# Side-chain substitutions in a minibinder against bacterial uridylate kinase

The site on bacterial uridylate kinase posed a mixed chemical problem: a largely helical stretch of aliphatic and aromatic side chains lay among charged and polar groups. A binder had to cover the nonpolar surface while leaving those groups either paired or in water. The starting design was a helical minibinder of 69 residues.

Target sequence: MEKSSNKPLDVDEGLLLKLSGEVFIDKVVCEGILEELVLLSGKVRFSLLLGGGNHIRGAHSGRTGEARVFADRMGMIGTLLNGLWLESMLRDRGVNAVHMSAVPLEWIKAYDPVRARELFSEKRVLIFTGGTGLPYFSTDTSAVLRAVEIGAKRVLKGTNVKGVYAEDPKRNPRAQFFPELTYTEALARNLSIMDQTAFSLAREHDLVIQVFDVFHPENIFHILRGECIGTIVKRGEE

Starting binder sequence: QFEEIAREVEEKLEDSGIDDKIRKAYMELFRQVEDFKKDNPDEDSEIMEDFFEFMMKRLEAEVKRFKKQ

Predicted structure:
Amino acid sequence: MEKSSNKPLDVDEGLLLKLSGEVFIDKVVCEGILEELVLLSGKVRFSLLLGGGNHIRGAHSGRTGEARVFADRMGMIGTLLNGLWLESMLRDRGVNAVHMSAVPLEWIKAYDPVRARELFSEKRVLIFTGGTGLPYFSTDTSAVLRAVEIGAKRVLKGTNVKGVYAEDPKRNPRAQFFPELTYTEALARNLSIMDQTAFSLAREHDLVIQVFDVFHPENIFHILRGECIGTIVKRGEE
Amino acid sequence: QFEEIAREVEEKLEDSGIDDKIRKAYMELFRQVEDFKKDNPDEDSEIMEDFFEFMMKRLEAEVKRFKKQ
């Protein structure tokens, strides 16, 4: 057992991986993620929340009112396309994942927190799409909410950066990297881990947030082995 | 036009060999976008154009994948 701030991941702890829509553009990254999910199926409590901003990233910029609701709705539908693709690809590989949508549809199972919790406890791979089903909520907020609802204790935020830095490492190559932070430290340093709503909800429910580079999909395996990957945010010792 | 896009989507899905559940889900999503556009005729043509482009790229990838099986 490692004595540092990184404990080995308990296979019964339960994980939710939040994937941005950008992941679904890169075939190599997607294939790597699929390989990891096949290996994890039936062995750990693991779920995903998918983003859908592949082609609609600028849609929220400057938009308010009805334009914002329209853009948010299109983003939600985009997550459903990513979910259908992922479900299909996993099925081809013998993994019968359960895809649940917050947006009510005839041919995609509606999100049901009771059923989701049951399936999660059975170690079925779950795919969550449609965000919260409501405008104005970020995918980070959706991920935290789903994690709380299904009883996952750790939210893995898959990004394209190593983890959390004191400032943008592209602008300052000497920026301090944080392998660990408490919620209190992150707030005191005004670090942008998640939007404020998502971060507050995660803190309230004592979740562990782990920010890592998912564009190297083998990092998922390393995280599950308890290796120090990216940045871990958790409640500190008081 | 949306009618032309709808016809192209349906033709690609019918010829694809795609699983029936997944094919129907794609068609349902397309109908949802069409209905939402009808209800918001002046909204965000840029968003709609970007979304249909994304949808068509994903559909083409699925059709290609299934034909290789």
């Amino acid at each position: 057992m490692e004595k540092s701030s990184n404990k080995p991941l308990d296979v019964d702890e339960g994980l939710l991986l939040k994937l941005s829509g950008e992941v679904f553009i890169d075939k190599v990254v997607c294939e790597g993620i699929l390989e990891e999910l096949v290996l994890l199926s039936g062995k750990v409590r693991f779920s995903l929340l998918l983003g859908g901003g592949n082609h609609i990233r600028g849609a929220h910029s400057g938009r308010t009112g009805e334009a914002r609701v329209f853009a948010d709705r299109m983003g939600m539908i985009g997550t459903l396309l990513n979910g259908l693709w992922l479900e299909s690809m996993l099925r081809d590989r013998g993994v019968n994942a359960v895809h649940m949508s917050a947006v009510p549809l005839e041919w995609i199972k509606a999100y049901d927190p009771v059923r989701a919790r049951e399936l999660f406890s059975e170690k079925r791979v779950l795919i969550f799409t449609g965000g919260t089903g409501l405008p104005y909520f970020s995918t980070d907020t959706s991920a935290v909410l789903r994690a709380v609802e299904i009883g996952a204790k750790r939210v893995l935020k898959g990004t394209n950066v190593k983890g959390v830095y004191a400032e943008d490492p592209k602008r300052n190559p000497r920026a301090q990297f944080f392998p660990e932070l408490t919620y209190t430290e992150a707030l005191a340093r005004n670090l942008s881990i998640m939007d404020q709503t998502a971060f507050s909800l995660a803190r309230e429910h004592d979740l562990v947030i782990q920010v890592f580079d998912v564009f190297h999909p083998e990092n998922i395996f390393h995280i599950l082995r308890g290796e120090c990957i990216g940045t871990i945010v958790k409640r500190g010792e008081e | 036009q949306f009618e032309e896009i709808a016809r192209e989507v349906e033709e690609k899905l019918e010829d694809s060999g795609i699983d029936d559940k997944i094919r129907k889900a794609y068609m349902e999503l397309f109908r949802q976008v069409e209905d939402f556009k009808k209800d918001n005729p002046d909204e965000d043509s840029e968003i709609m154009e970007d979304f249909f482009e994304f949808m068509m790229k994903r559909l083409e990838a699925e059709v290609k994948r299934f034909k290789k099986q």

All structures and binding outcomes described here were computed, and none was measured. Each mutant was made from, and compared with, the best design so far, called the template. Substitutions always refer to the binder, which faced the target mainly through its second and third helices.

(1) F36G/D44K/E62S altered the starting design at Phe36, which lay against target Phe70, Arg73 and Met74; Asp44, which formed a salt bridge with target Arg63; and Glu62, which touched and hydrogen-bonded to target Trp85. After these substitutions, the predicted affinity was lower. No reliable binding geometry emerged. Losing the aromatic ring, placing lysine near arginine and shortening the Trp85 partner could each have contributed.

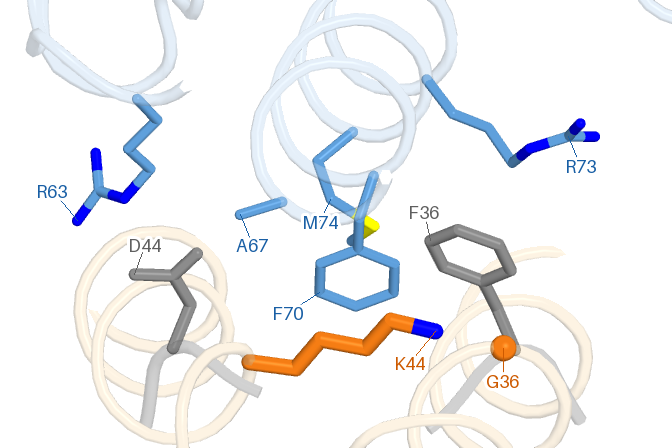
F36G and D44K near target Arg63, Phe70, Arg73 and Met74, with old side chains in gray, new ones in orange and target residues in blue. Each close-up shows one of several predicted models, with close polar atoms joined by dashes; only those that persist from model to model count as bonds in the text.

(2) K24I/Q32I/E62V replaced Lys24, which rested on target Trp107; Gln32, which hydrogen-bonded to target Arg73 and touched Leu105; and Glu62, the partner of target Trp85. Introducing them lowered the predicted affinity. The binder could not be placed with confidence. These β-branched side chains cannot form hydrogen bonds and are not ideal in helices, but no single cause was isolated.

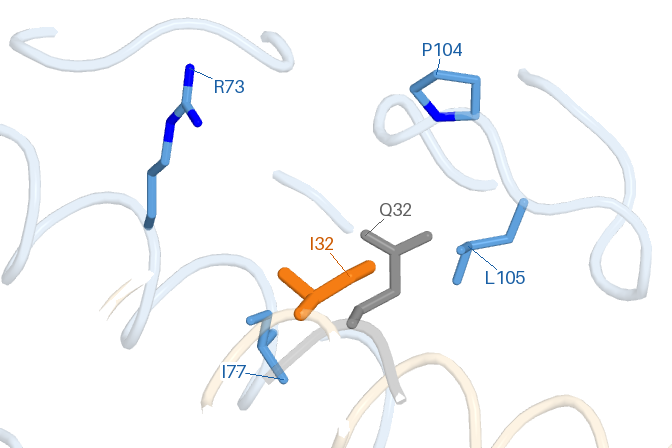
Q32I beside target Arg73, Ile77 and Leu105.

(3) E28N/N40L/D50Q changed Glu28, which lay along the target's Leu105–Trp107 loop and hydrogen-bonded to its backbone, together with Asn40 and Asp50, which touched target Phe70 and His55, respectively. For this binder, the combination was predicted to hinder binding. The complex was too uncertain to assign contacts. Asparagine may have been too short to reach the loop, although the other substitutions could equally have been responsible.

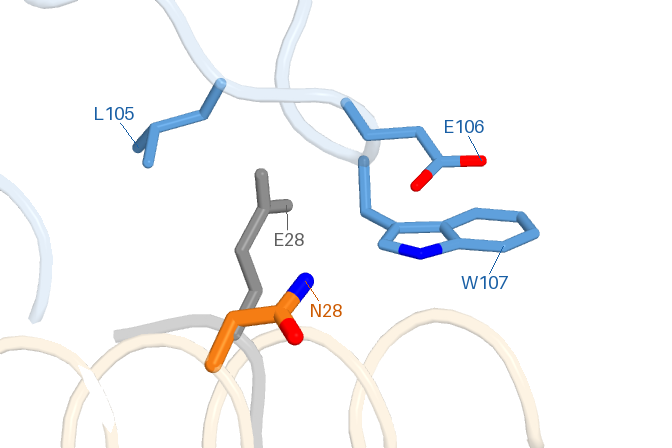
E28N laid onto the template's pose, with target Leu105, Glu106 and Trp107.

(4) E28L/F54L/R58N changed Glu28 again, along with Phe54, which contacted target Asn54, His55 and Leu81, and Arg58, which hydrogen-bonded to target Asn82 and lay against Trp85. In summary, the predicted change was about neutral, and the template was kept. The binder shifted: Leu28 met target Ile77 and Leu105, Leu54 met target His55 and Ile56, and Asn58 hydrogen-bonded to target His55 and the backbone of target Asn54. These contacts may have offset those lost.

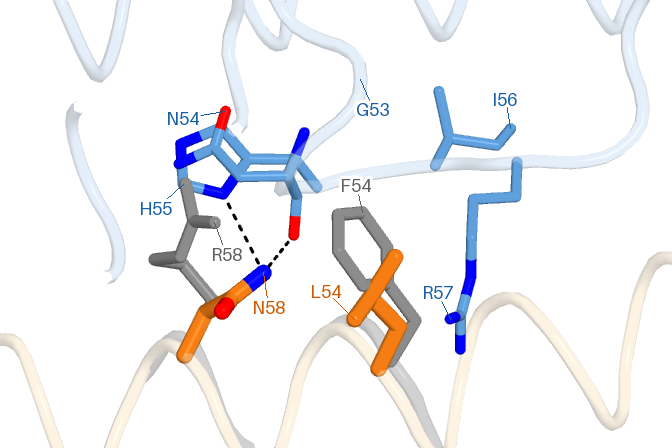
F54L and R58N near target Asn54, His55 and Ile56, with the old binder laid onto the new pose.

(5) D50L replaced the third-helix aspartate that touched target His55. Per the model, it probably impaired recognition of the target. No dependable pose was found, so contacts could not explain the result. A small polar group may suit the histidine's surroundings better than leucine.

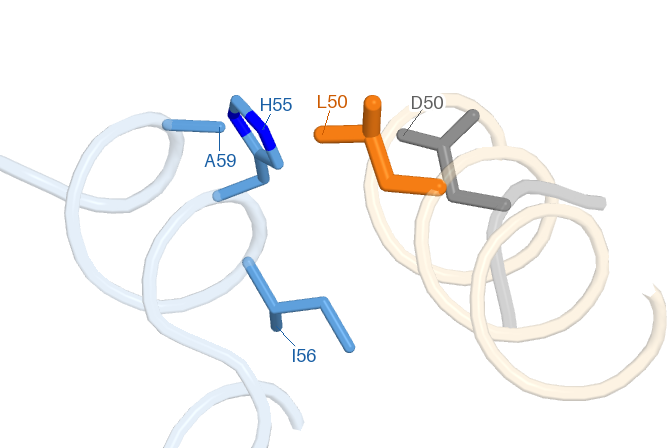
D50L beside target His55, Ile56 and Ala59.

(6) Y26G removed a second-helix ring that rested on target Leu81. After Y26G, the computed affinity was lower. The binding mode became uncertain, plausibly because glycine both left Leu81 less covered and loosened the helix.

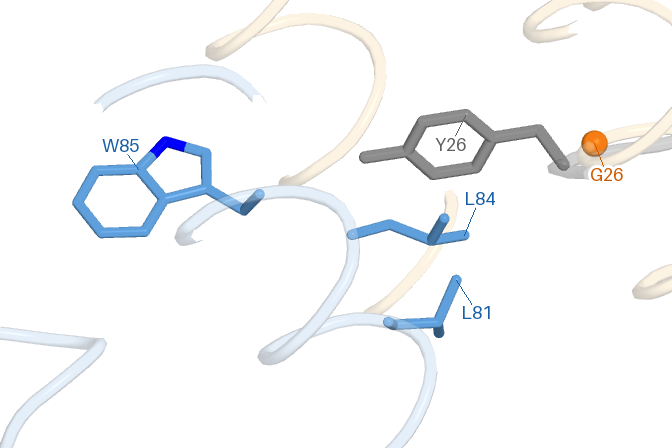
Y26G laid onto the template's pose, with target Leu81, Leu84 and Trp85.

(7) R58Y exchanged the arginine that engaged target Asn82 and Trp85. Introducing it kept the predicted affinity about level, and it was not adopted. Tyr58 preserved the hydrogen bond to Asn82 but left Trp85, while a shift brought binder Lys21 and Ile22 onto target Leu84. A different hydrogen-bonding group apparently sufficed here.

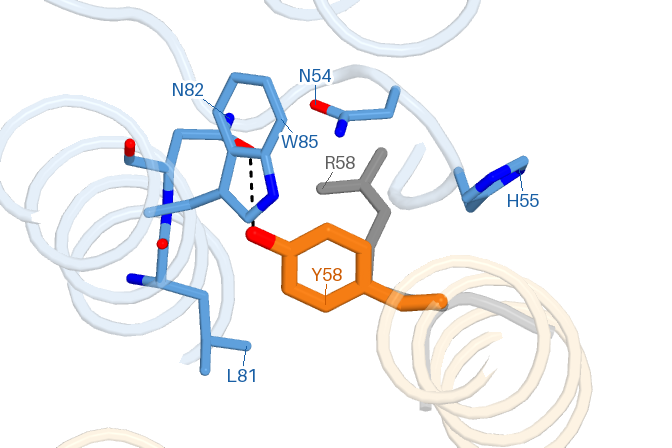
R58Y near target Leu81, Asn82 and Trp85, with the old binder laid onto the new pose.

(8) K21L removed a lysine that paired with target Glu87 but also sat near the like charge of target Arg91. For this binder, K21L hindered modelled binding. No trustworthy complex was obtained. Leucine offered no polar group to either charged neighbor, which may have outweighed any relief of repulsion.

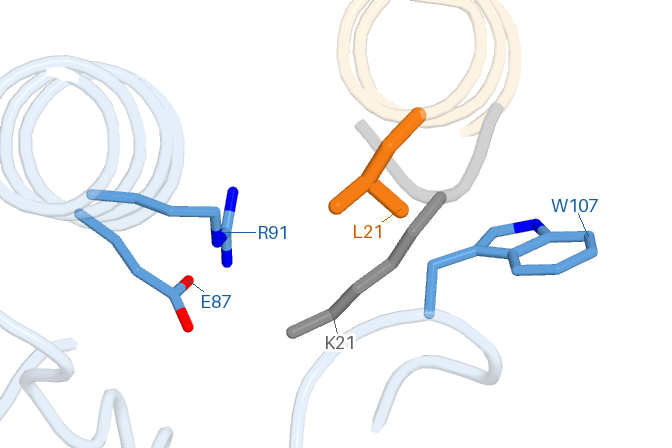
K21L beside target Glu87, Arg91 and Trp107.

(9) A25M enlarged a second-helix alanine that nestled against target Leu84 and Ile108. The prediction amounted to a setback. Although the pose was unresolved, a likely explanation was that methionine was too long for this close approach, despite matching its nonpolar character.

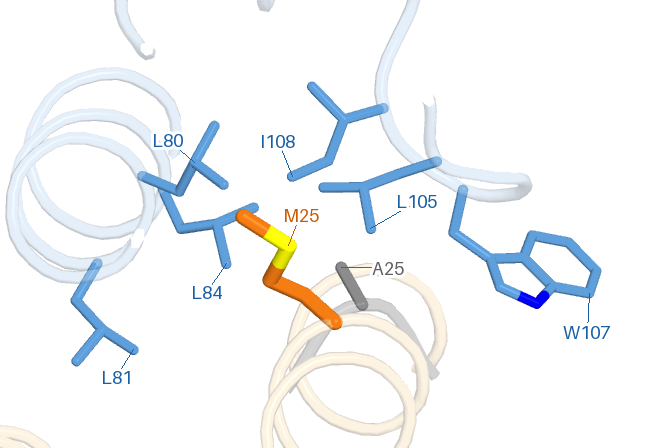
A25M laid onto the template's pose, with target Leu84, Trp107 and Ile108.

(10) V33D/E43D/K57I altered Val33, which contacted target Met74 and Ile77; Glu43, which lay on target Phe70 near Glu66; and Lys57, which only grazed target His55. Per the model, the set probably impaired recognition. No placement was convincing. Burying a carboxylate at position 33 was a plausible penalty, but it was not tested alone.

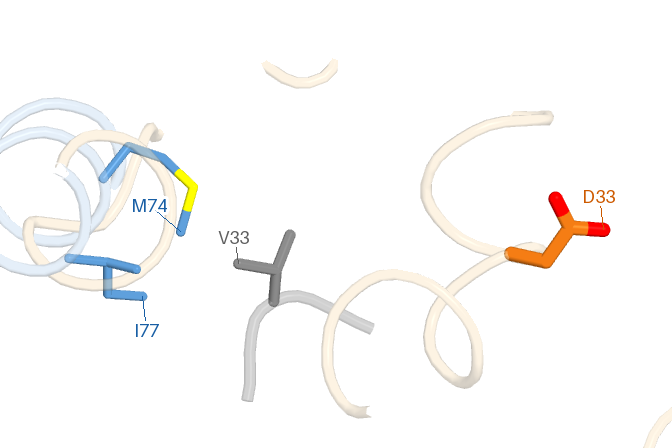
V33D laid onto the template's pose, with target Met74 and Ile77.

(11) K24E reversed the charge of the residue lying on target Trp107. After K24E, the predicted affinity was about the same, and the template stood. Glu24 still lay on the indole ring, suggesting that this contact relied on the side chain's carbon atoms rather than its charge.

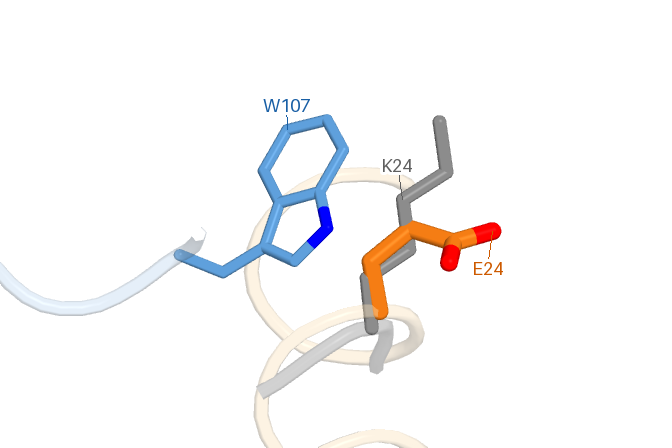
K24E beside target Trp107.

(12) K24L replaced the same lysine, next to target Trp107, with a nonpolar residue. Introducing it left the expected affinity essentially unchanged, so lysine was retained. Leu24 also contacted the ring. This tolerance hinted that the loss in mutant 2 arose at position 32 or 62, although isoleucine itself was not tested alone.

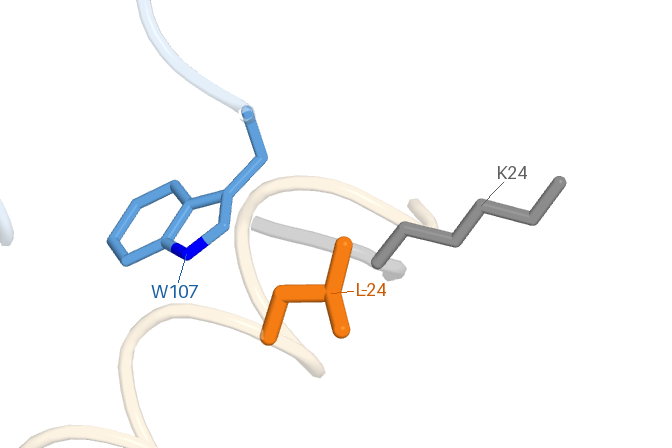
K24L beside target Trp107.

(13) A25P replaced the alanine facing target Leu84 and Ile108. For this binder, A25P was predicted to help binding greatly, and the mutant became the template. Pro25 kept both contacts and added target Trp107. Elsewhere, binder Phe51 reached target Gly78, while losses included the salt bridge from binder Asp19 to target Arg91 and the hydrogen bond from binder Arg58 to target Asn82. The compact ring may have filled a space that could not take methionine. Proline usually strains a helix, so altered backbone geometry may also have played a part.

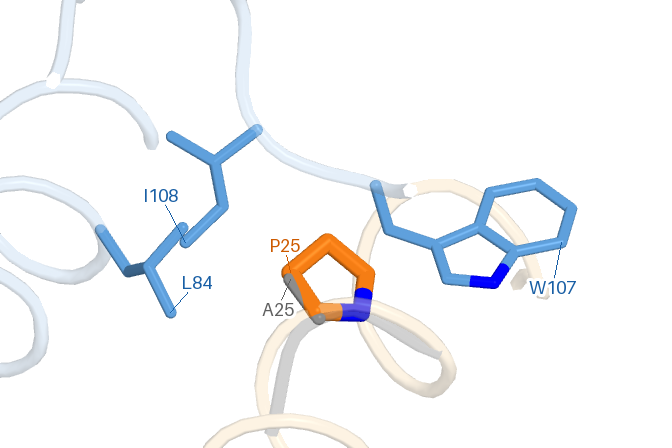
A25P beside target Leu84, Trp107 and Ile108.

(14) E10K/K21Y/F54N changed Glu10 and Lys21, neither of which had a persistent target contact in the new template, and Phe54, which lay against target His55 and Leu81. The predicted result was an improvement, and all three substitutions were carried forward. Tyr21 hydrogen-bonded to target Arg91, and binder Asn54 to target His55 and the backbone of target Asn54; Lys10 had no steady partner. Binder Glu43 also paired with target Arg63, and binder Arg58 regained target Asn82. The added polar pairing probably helped, but the gain could not be assigned to one substitution.

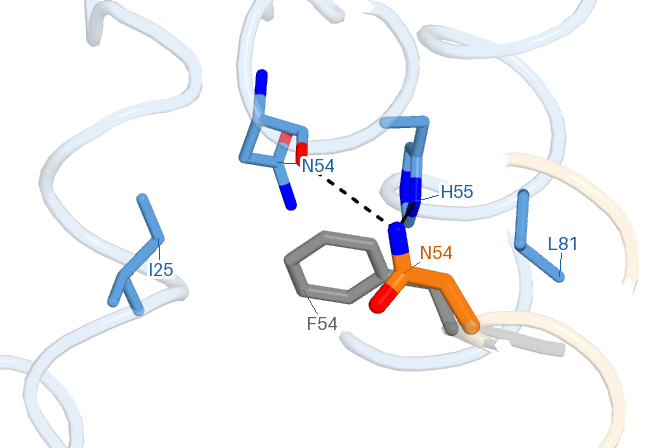
F54N beside target Asn54, His55 and Leu81.

(15) F36D replaced the ring covering target Phe70, Arg73 and Met74. Per the model, it probably left recognition intact, and the template was unchanged. Asp36 gave up Phe70 and Met74 but formed a salt bridge with Arg73. That ion pair may have compensated for the lost packing, as the glycine of mutant 1 could not.

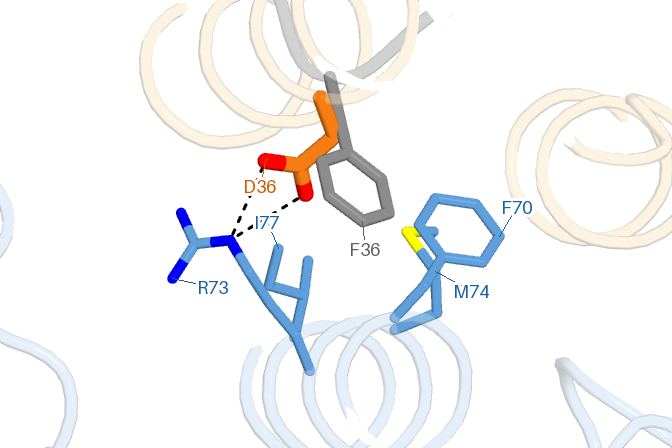
F36D beside target Phe70, Arg73 and Met74.

(16) I47E placed a charge on the third helix where isoleucine contacted target Ile56, Ala59 and Met74. After I47E, the predicted affinity was lower. Glu47 retained only Ile56, and other contacts disappeared, including the salt bridge from binder Glu43 to target Arg63. This nonpolar patch probably could not repay the cost of stripping water from a carboxylate.

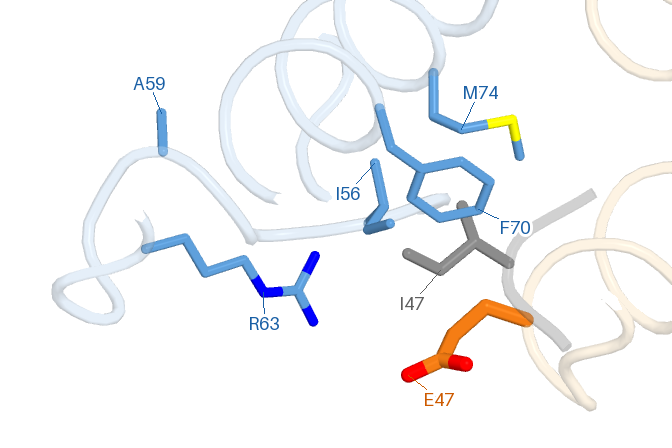
I47E beside target Ile56, Ala59, Arg63 and Met74.

(17) N54S shortened the binder asparagine that hydrogen-bonded to target His55 and the backbone of target Asn54. Introducing it raised the predicted affinity, and this mutant became the template. Ser54 kept the bond to His55, and a backbone-to-backbone hydrogen bond appeared between binder Phe51 and that histidine. Binder Gln32 also reached target Ile77, and binder Gln69 hydrogen-bonded to target Asp92. The smaller side chain may have let the helix settle closer.

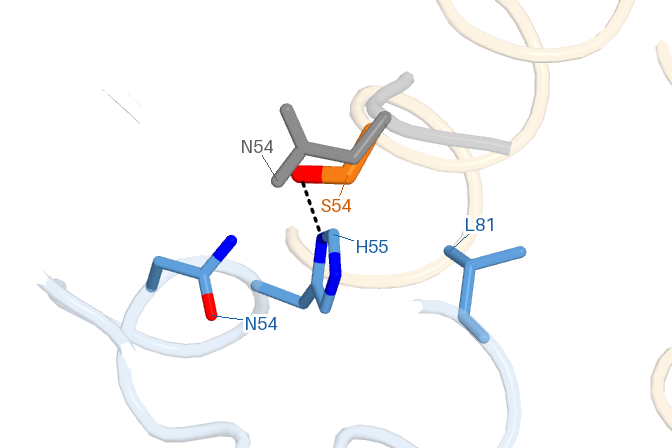
N54S in the binder, beside target Asn54, His55 and Leu81.

(18) Q69R replaced the C-terminal glutamine that hydrogen-bonded to target Asp92. For this binder, Q69R was computed to be roughly binding-neutral and was not adopted. Arg69 formed a salt bridge with Asp92 but also approached target Arg91, so attraction and repulsion may have cancelled.

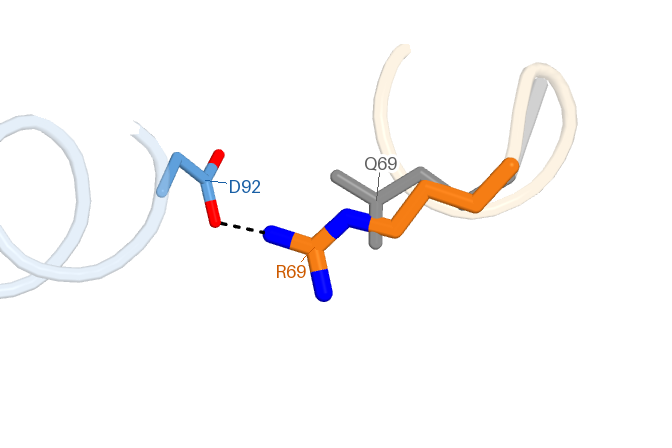
Q69R beside target Asp92.

The best design overall was mutant 17, which differed from the start by E10K/K21Y/A25P/F54S. Its predicted binding was far better than that of the starting design, and its interface was modelled with confidence.

Final binder sequence: QFEEIAREVKEKLEDSGIDDYIRKPYMELFRQVEDFKKDNPDEDSEIMEDFFESMMKRLEAEVKRFKKQ

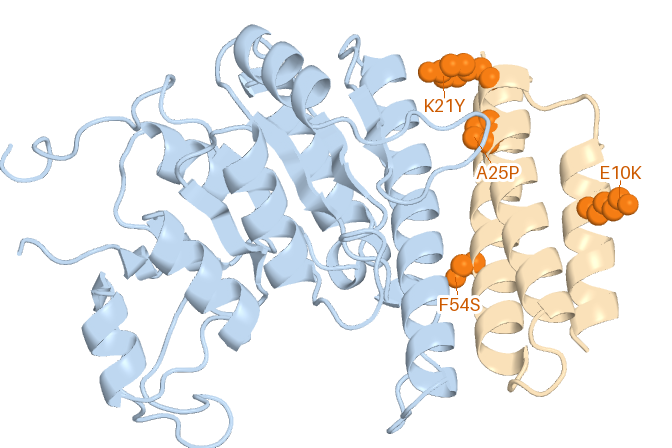
The final complex, with the target in pale blue, the binder in pale orange and the side chains of E10K/K21Y/A25P/F54S as orange spheres.

Taken together, the predictions favored a nonpolar core in which binder Tyr26, Leu29, Val33, Ile47, Met48 and Phe51 covered the target surface around Phe70, Met74, Ile77, Leu81 and Leu84. The clearest preferences were a compact proline at binder position 25, against target Leu84, Trp107 and Ile108, and a small hydrogen-bonding residue at position 54, where serine surpassed asparagine beside target His55. Around this core, the favored design paired binder Asp44 with target Arg63, Asp50 with the backbone of target Gly58, Arg58 with target Asn82, and Arg65 with target Ser88 and Asp92.

Binder position 24 tolerated either charge or leucine, while positions 36, 58 and 69 accepted replacements that still engaged the target, without predicted gain. The predictions argued against a long side chain at position 25, glycine at 26, leucine at the polar positions 21 and 50, and a carboxylate in the core at 47 or, less certainly, at 33.